The target is the flagellar protein FliT from Eubacteriales.

Target sequence: MVSCDGILELLKEAASKRIEQILLAEWREKKDFYQREGQRRDELLGRLNDVEKQLFEEYMETILEGNNEKELAIYQNGFLDGIYAAKTIQNMKKN

Starting antibody Fv: VH: QVQLVQSGAEVKKPGASVKVSCKAFGTIFTNYYMHWVRQAPGQGLEWVGWIFPYYGVTRYAQKFQGRVTMTRDTSISTAYMELSRLRSDDTAVYYCARDSRYFSPQWDSWGQGTMVTVSS VL: DIQMTQSPSSVSASVGDRVTIACQASQYDDYSYNWYQQRPGKAPQLLIYAASHLKSGVPSRFSGSGSGTDFTLTINSLQPEDFATYYCQQFDPEPITFGGGTKLEIK

The predicted pose of the binder on its target:
């Protein structure tokens, strides 16, 4: 699909709000899991020396940054795929 | 090491607006929720709201809805909180605090605070 | 809104004493709560998250316990640097709320 820069910018803004709502709802639904995840991370960091801690934190920050980019891309493509599916259904009705 | 550095103290008259900044160092600014909390002299802590800098999405405590605006500039790793139509009971130290969006809430880094004094 | 009732509002104690601070939420939620220390003129610092887990670098004389609506912070063998104000915090549902604070003073 050939993207239109203006349309993608509008989708990015709308997607940003929607993705945040989805992620917050997921976090609230699985809070025990995410609390355990954070606890395990802090336990590990407490055992690392300063150099190892810095490396681990850089690794985790890179992971988080990549996740934000992936979430946006997945949402935008899912939204466009939904438009495509609706258009396909509309064309079938004409025939 | 994560550090949050806030703008300097402000003195304002009732009805004015104030904009406080919070610059992040030693972290990827866009990865984490940024909360704003205030503390009136001799009083406890009161949550104002948060912004998630990657998306720019915000949530405000109902008490401040319509008077507060939180923004950010990701190119300089800085969050902003603007409070309008100031009243004398808005006199407080305003803090920014970092929180993880993906982990158990841990507000593990706080700015030094910005004193905002509202007086006639 | 969840109201956080913290007690006592102040306590006088000596170096070496054991102090317990209580925090009660007005209604149950599924999240565990955090504890912060604030020294005069300084920003709060995280001590305990998820009710009982010490933040990295916090001395082991600090401990937290509790669940549901009732939570406690205990300081064993007080040190001079522990004289500060302590706050509990709930973080879901919004609005995020703090206890009223407990000022720990030198007797």

Every structure and binding effect described here was computed rather than measured.

The first variant changed L:Tyr31 to Phe in CDR-L1 (H: and L: mark the antibody's heavy and light chains, target residues have no prefix, and each chain is numbered sequentially). Predicted binding was unchanged. The tyrosine had rested against Lys31, and the phenylalanine kept that contact while also reaching Trp27 and Gln35. The hydroxyl therefore seemed dispensable, and the starting design remained the current lead.

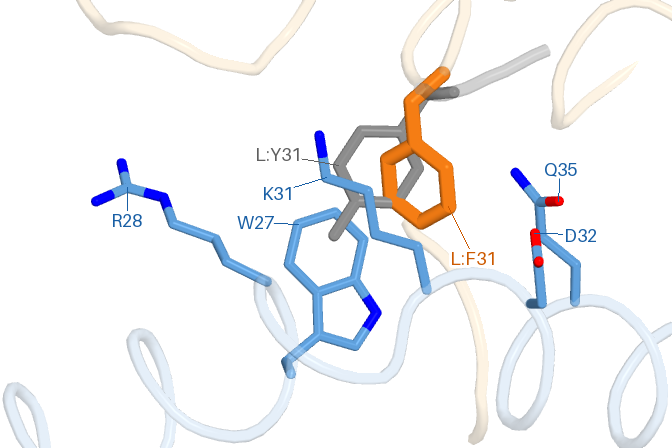
L:Tyr31 to Phe near Trp27, Lys31 and Gln35, with the old side chain gray, the new one orange and target residues blue. Dashes in these pictures mark polar contacts in a single prediction; some don't hold up in repeat predictions, and the text doesn't count them.

Pairing H:Phe52 to Asn in CDR-H2 with L:Lys55 to His in CDR-L2 improved predicted binding. The phenylalanine had only grazed Glu20 and Asn68, whereas asparagine, whose amide suits a carboxylate, hydrogen-bonded to Glu20. The histidine made no lasting contact, giving up a salt bridge to Asp42 but also removing a positive charge from beside Arg41. Either change could have been responsible, and both were carried forward.

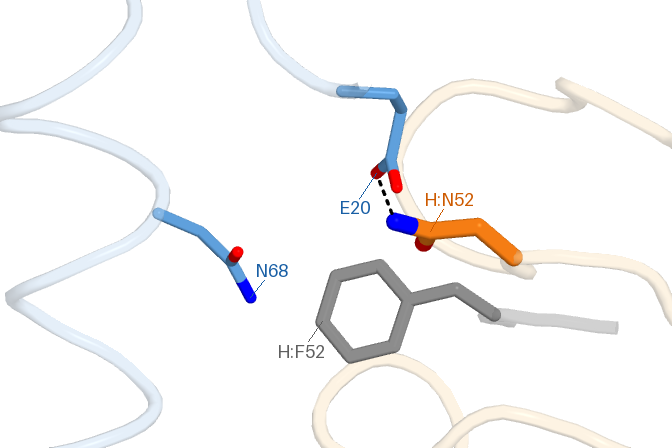
H:Phe52 to Asn, shown with Glu20 and Asn68 of the target.

In CDR-H3, changing H:Phe103 to Tyr increased predicted affinity. The ring stayed against Gly38 and Arg41, although it lost its contact with Tyr34 and a backbone hydrogen bond to Trp27 disappeared. The new hydroxyl had no evident partner, so the benefit may have been indirect: H:Tyr54 now met Leu72, and L:Tyr31 met Trp27 and Lys31. This variant became the current lead.

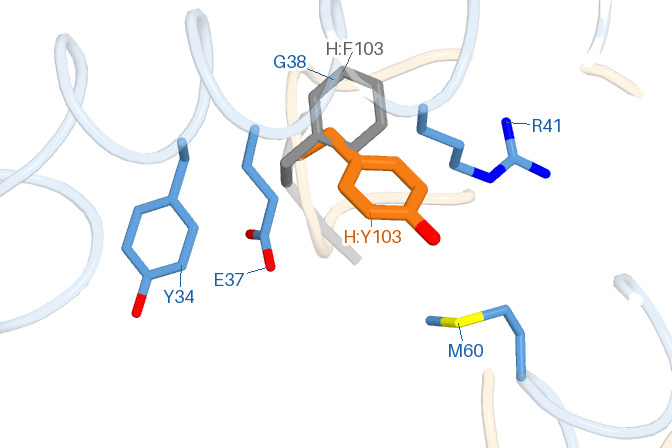
H:Phe103 to Tyr among target residues Tyr34, Gly38, Arg41 and Met60.

The next variant combined H:Tyr54 to Leu in CDR-H2 with L:Asp92 to Glu in CDR-L3, and its predicted binding was far weaker. Glutamate preserved the salt bridge to Arg28, while leucine touched Asn68 but no longer Leu72. Contacts from other heavy-chain residues to Leu64, Glu65 and Glu71 also vanished. That pattern suggested the aromatic ring had supported this patch, but neither change was tested alone. Both were discarded.

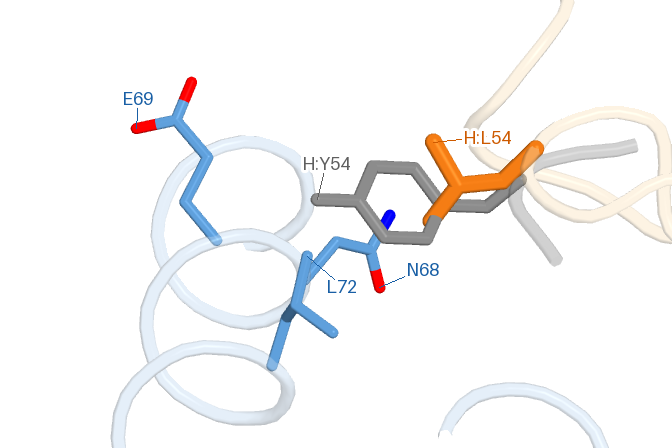
H:Tyr54 to Leu beside the target's Asn68, Glu69 and Leu72.

Reverting L:His55 to Lys left predicted binding unchanged. In this background, neither residue engaged the target consistently. By inference, the earlier paired improvement owed more to H:Asn52 and its hydrogen bond to Glu20. The current lead kept the histidine.

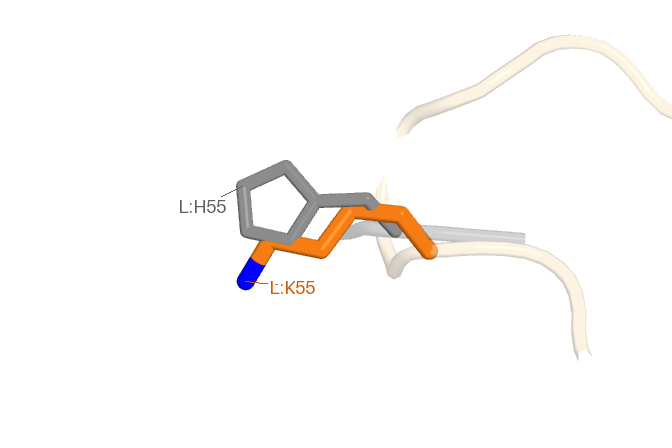
L:His55 to Lys, with no target residue near enough to be drawn.

Changing H:Val57 to Tyr in CDR-H2 was predicted to impair binding. Valine had fitted against Ser16, Lys17 and Glu20 on a target helix. Tyrosine retained only Lys17 and Glu20, and nearby H:Tyr54 lost touch with Leu72. The large ring probably sat less comfortably than a compact, branched side chain, and valine was retained.

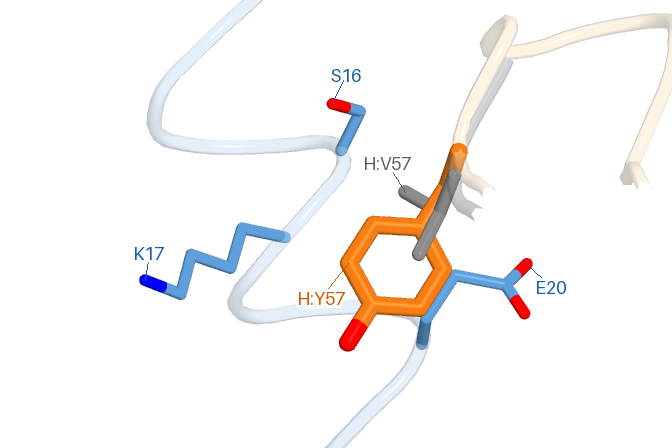
H:Val57 to Tyr alongside Ser16, Lys17 and Glu20 of the target.

With H:Tyr32 to Arg in CDR-H1, predicted affinity stayed about level. Tyrosine had hydrogen-bonded to Glu61 and lain against both Glu61 and Leu64. Arginine replaced these contacts with a salt bridge to Glu61, while H:Arg98 lost its own bridge to that residue. One charge pair had apparently just displaced another, and the change was not adopted.

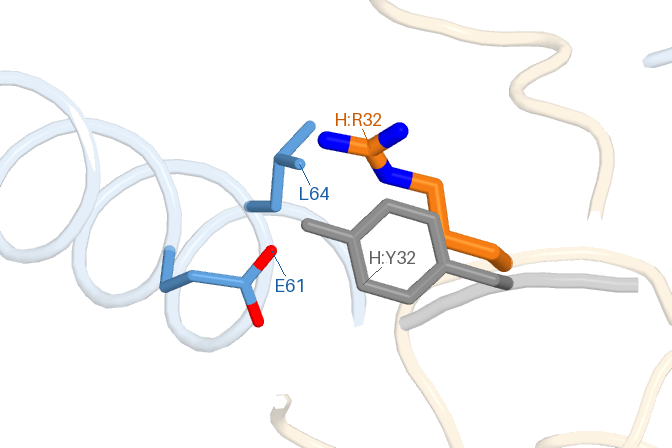
H:Tyr32 to Arg next to target residues Glu61 and Leu64.

Predicted binding was unchanged by L:Ser32 to Gly in CDR-L1. Neither residue held a persistent contact with the target, so removing the side chain presumably cost little. New contacts elsewhere brought no net advantage, and serine stayed.

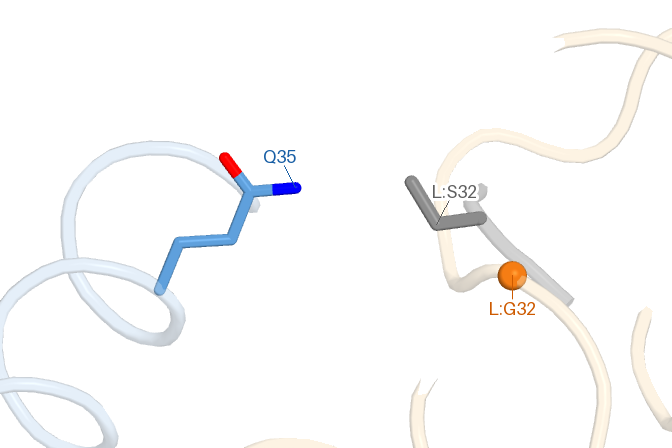
L:Ser32 to Gly, shown with the target's Gln35.

Two CDR-H1 changes, H:Asn31 to Arg and H:Tyr33 to Lys, together reduced predicted binding sharply. In the current lead, the asparagine hydrogen-bonded to the backbone of Glu61 and Glu65 and touched Leu64, while the tyrosine hydrogen-bonded to Glu20 and lay against it and Leu24. The variant could not be placed reliably on the target, so its contacts offered no explanation. Long, flexible, charged side chains may have been poor substitutes at one or both sites, and the pair was dropped.

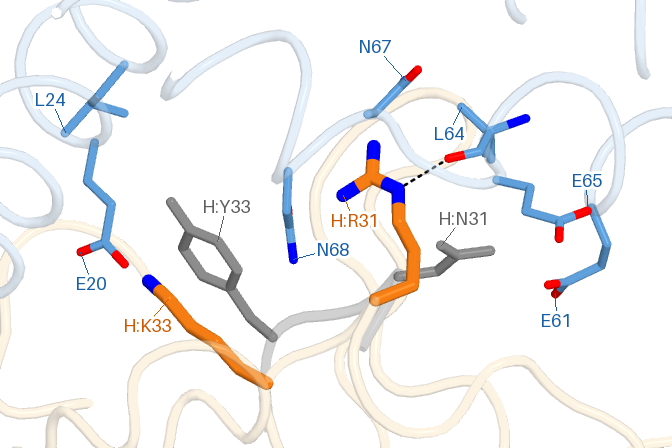
H:Asn31 to Arg and H:Tyr33 to Lys, with target residues including Glu20, Leu24, Glu61 and Glu65.

In the same loop, H:Ile28 to Thr had no appreciable effect on predicted affinity. The hydrogen bond from this position's backbone to Glu61 survived. Isoleucine's packing against Glu61 and Glu65 gave way to a side-chain hydrogen bond to Glu61, seemingly an even trade. The current lead kept isoleucine.

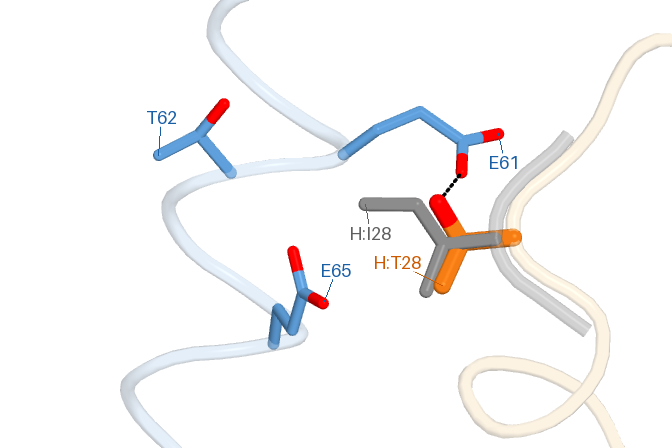
H:Ile28 to Thr near Glu61, Thr62 and Glu65 of the target.

A framework change, L:Tyr49 to Met, left predicted binding much as it was. Tyrosine had leaned on Asp42 and hydrogen-bonded to it, whereas methionine, which has no hydroxyl, scarcely reached it. That hydrogen bond apparently mattered little, or a new salt bridge from L:Asp92 to Lys31 helped offset it. The change was not carried forward.

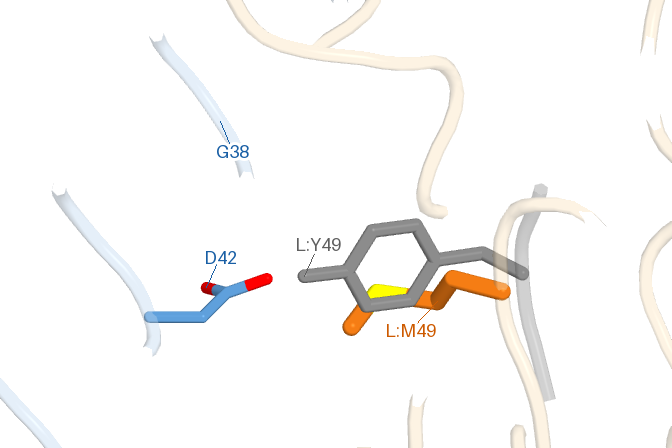
L:Tyr49 to Met beside target residues Gly38 and Asp42.

Changing H:Asn31 to Ser neither improved nor reduced predicted binding. Serine reproduced the hydrogen bonds to the backbone of Glu61 and Glu65, along with the contact to Leu64. Another small hydrogen-bond donor thus seemed able to do the same job, although asparagine remained in the current lead.

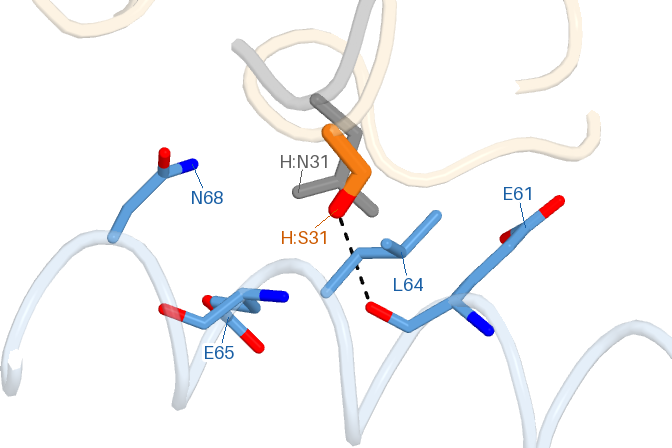
H:Asn31 to Ser amid the target's Glu61, Leu64, Glu65 and Asn68.

When H:Asn31 to Phe was combined with H:Tyr33 to Arg, predicted affinity decreased greatly. Phenylalanine still touched Leu64, but its side chain could not hydrogen-bond to the target backbone, and neighbouring H:Tyr32 lost its packing against Glu61 and Leu64. Arginine formed a salt bridge with Glu20 but lacked the tyrosine's packing against Glu20 and Leu24. A complementary charge was evidently not enough to rescue the variant, though the loss could not be assigned to either change. Neither was kept.

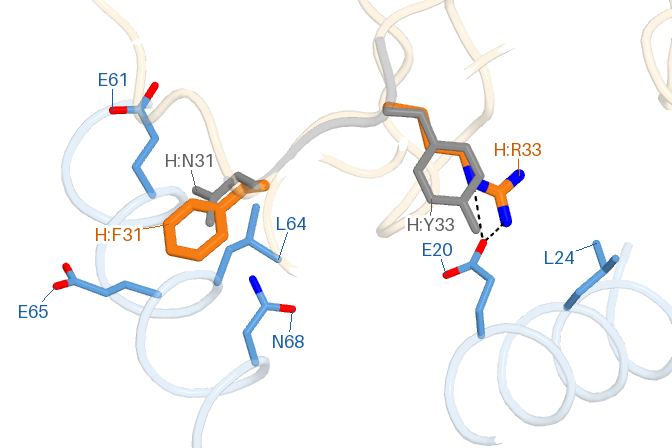
H:Asn31 to Phe and H:Tyr33 to Arg, with target residues including Glu20, Leu24, Glu61 and Leu64.

On its own, H:Asn31 to Arg weakened predicted binding. Arginine kept the Leu64 contact but lost the hydrogen bonds to the target backbone, and H:Thr27 and H:Ile28 lost theirs to Glu61. Despite the acidic surroundings, a small polar residue appeared to fit better than a long positive one, and the change was rejected. The drop was smaller than when H:Tyr33 to Lys accompanied it, implying that the lysine had added to that loss.

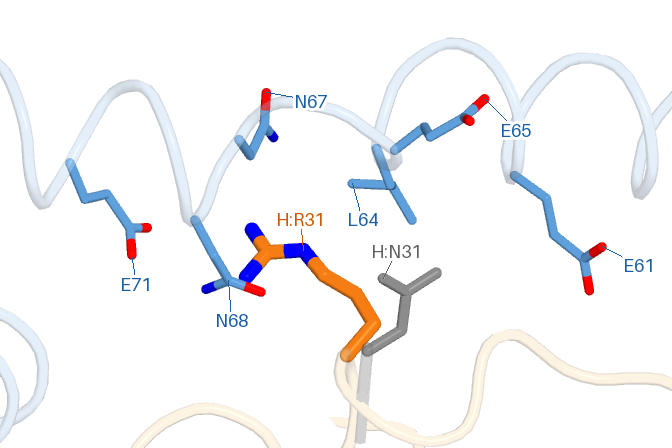
H:Asn31 to Arg near target residues Glu61, Leu64, Glu65 and Asn68.

In CDR-H3, H:Pro105 to Asn was predicted to improve binding. Proline had simply rested against Trp27, while asparagine maintained that contact and added a hydrogen bond to it. L:Tyr49 also gained a hydrogen bond to the backbone of Gly38, although L:Asp30 lost a salt bridge to Lys31. The added polar contacts, perhaps helped by a less constrained loop, may have explained the gain. This variant became the current lead.

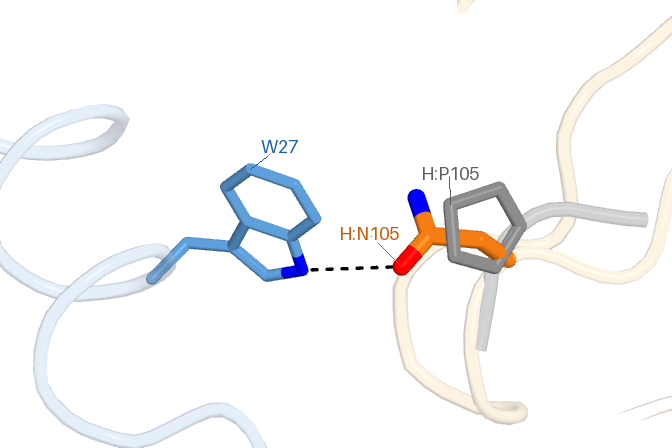
H:Pro105 to Asn next to the target's Trp27.

Changing L:Ser32 to Gln left predicted affinity essentially the same. In the current lead, serine now hydrogen-bonded to Gln35, which the longer glutamine only brushed. Together with the glycine variant, this suggested that the position contributed little, and serine was kept.

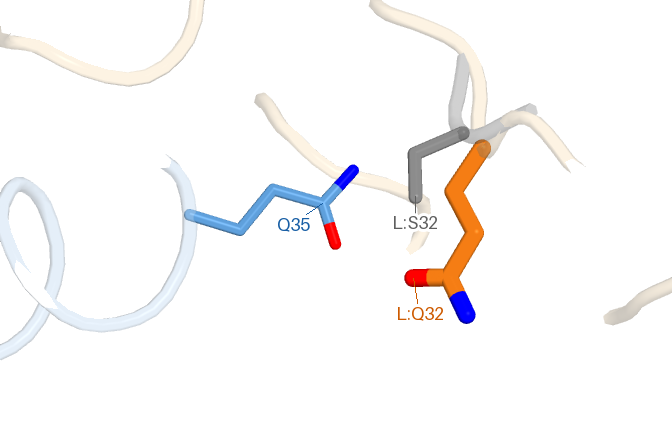
L:Ser32 to Gln, shown with Gln35 of the target.

The best design overall carried H:Phe52 to Asn, H:Phe103 to Tyr, H:Pro105 to Asn and L:Lys55 to His. Its predicted binding was far stronger than that of the starting design, and its interface was modelled with moderate confidence.

Final antibody Fv: VH: QVQLVQSGAEVKKPGASVKVSCKAFGTIFTNYYMHWVRQAPGQGLEWVGWINPYYGVTRYAQKFQGRVTMTRDTSISTAYMELSRLRSDDTAVYYCARDSRYYSNQWDSWGQGTMVTVSS VL: DIQMTQSPSSVSASVGDRVTIACQASQYDDYSYNWYQQRPGKAPQLLIYAASHLHSGVPSRFSGSGSGTDFTLTINSLQPEDFATYYCQQFDPEPITFGGGTKLEIK

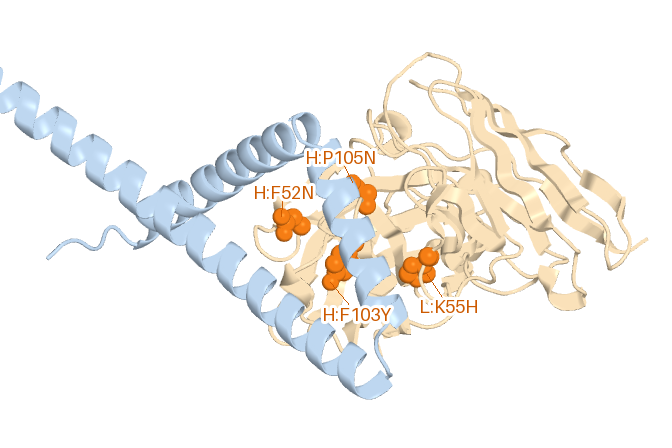
The whole final complex, with the target pale blue, the antibody pale orange and the side chains that differ from the start as orange spheres.

Overall, the predictions favored well-fitted hydrogen bonds and packing along FliT's helices over added positive charge. Around Glu20, they favored asparagine at H:52, a compact valine at H:57 and retention of tyrosine at H:33. The stretch from Glu61 to Leu72 was best served by a small donor, asparagine or serine, at H:31, and probably by an aromatic ring at H:54. Tyrosine was preferred at H:103 against Gly38 and Arg41, as was asparagine at H:105 against Trp27, while L:Asp92 paired with Arg28 and Lys31. Positions H:28, H:32, L:31, L:32, L:49 and L:55 tolerated the single changes tried. The predictions argued against arginine at H:31, a bulky ring at H:57, a large residue at H:31 together with a basic one at H:33, and leucine at H:54 combined with glutamate at L:92.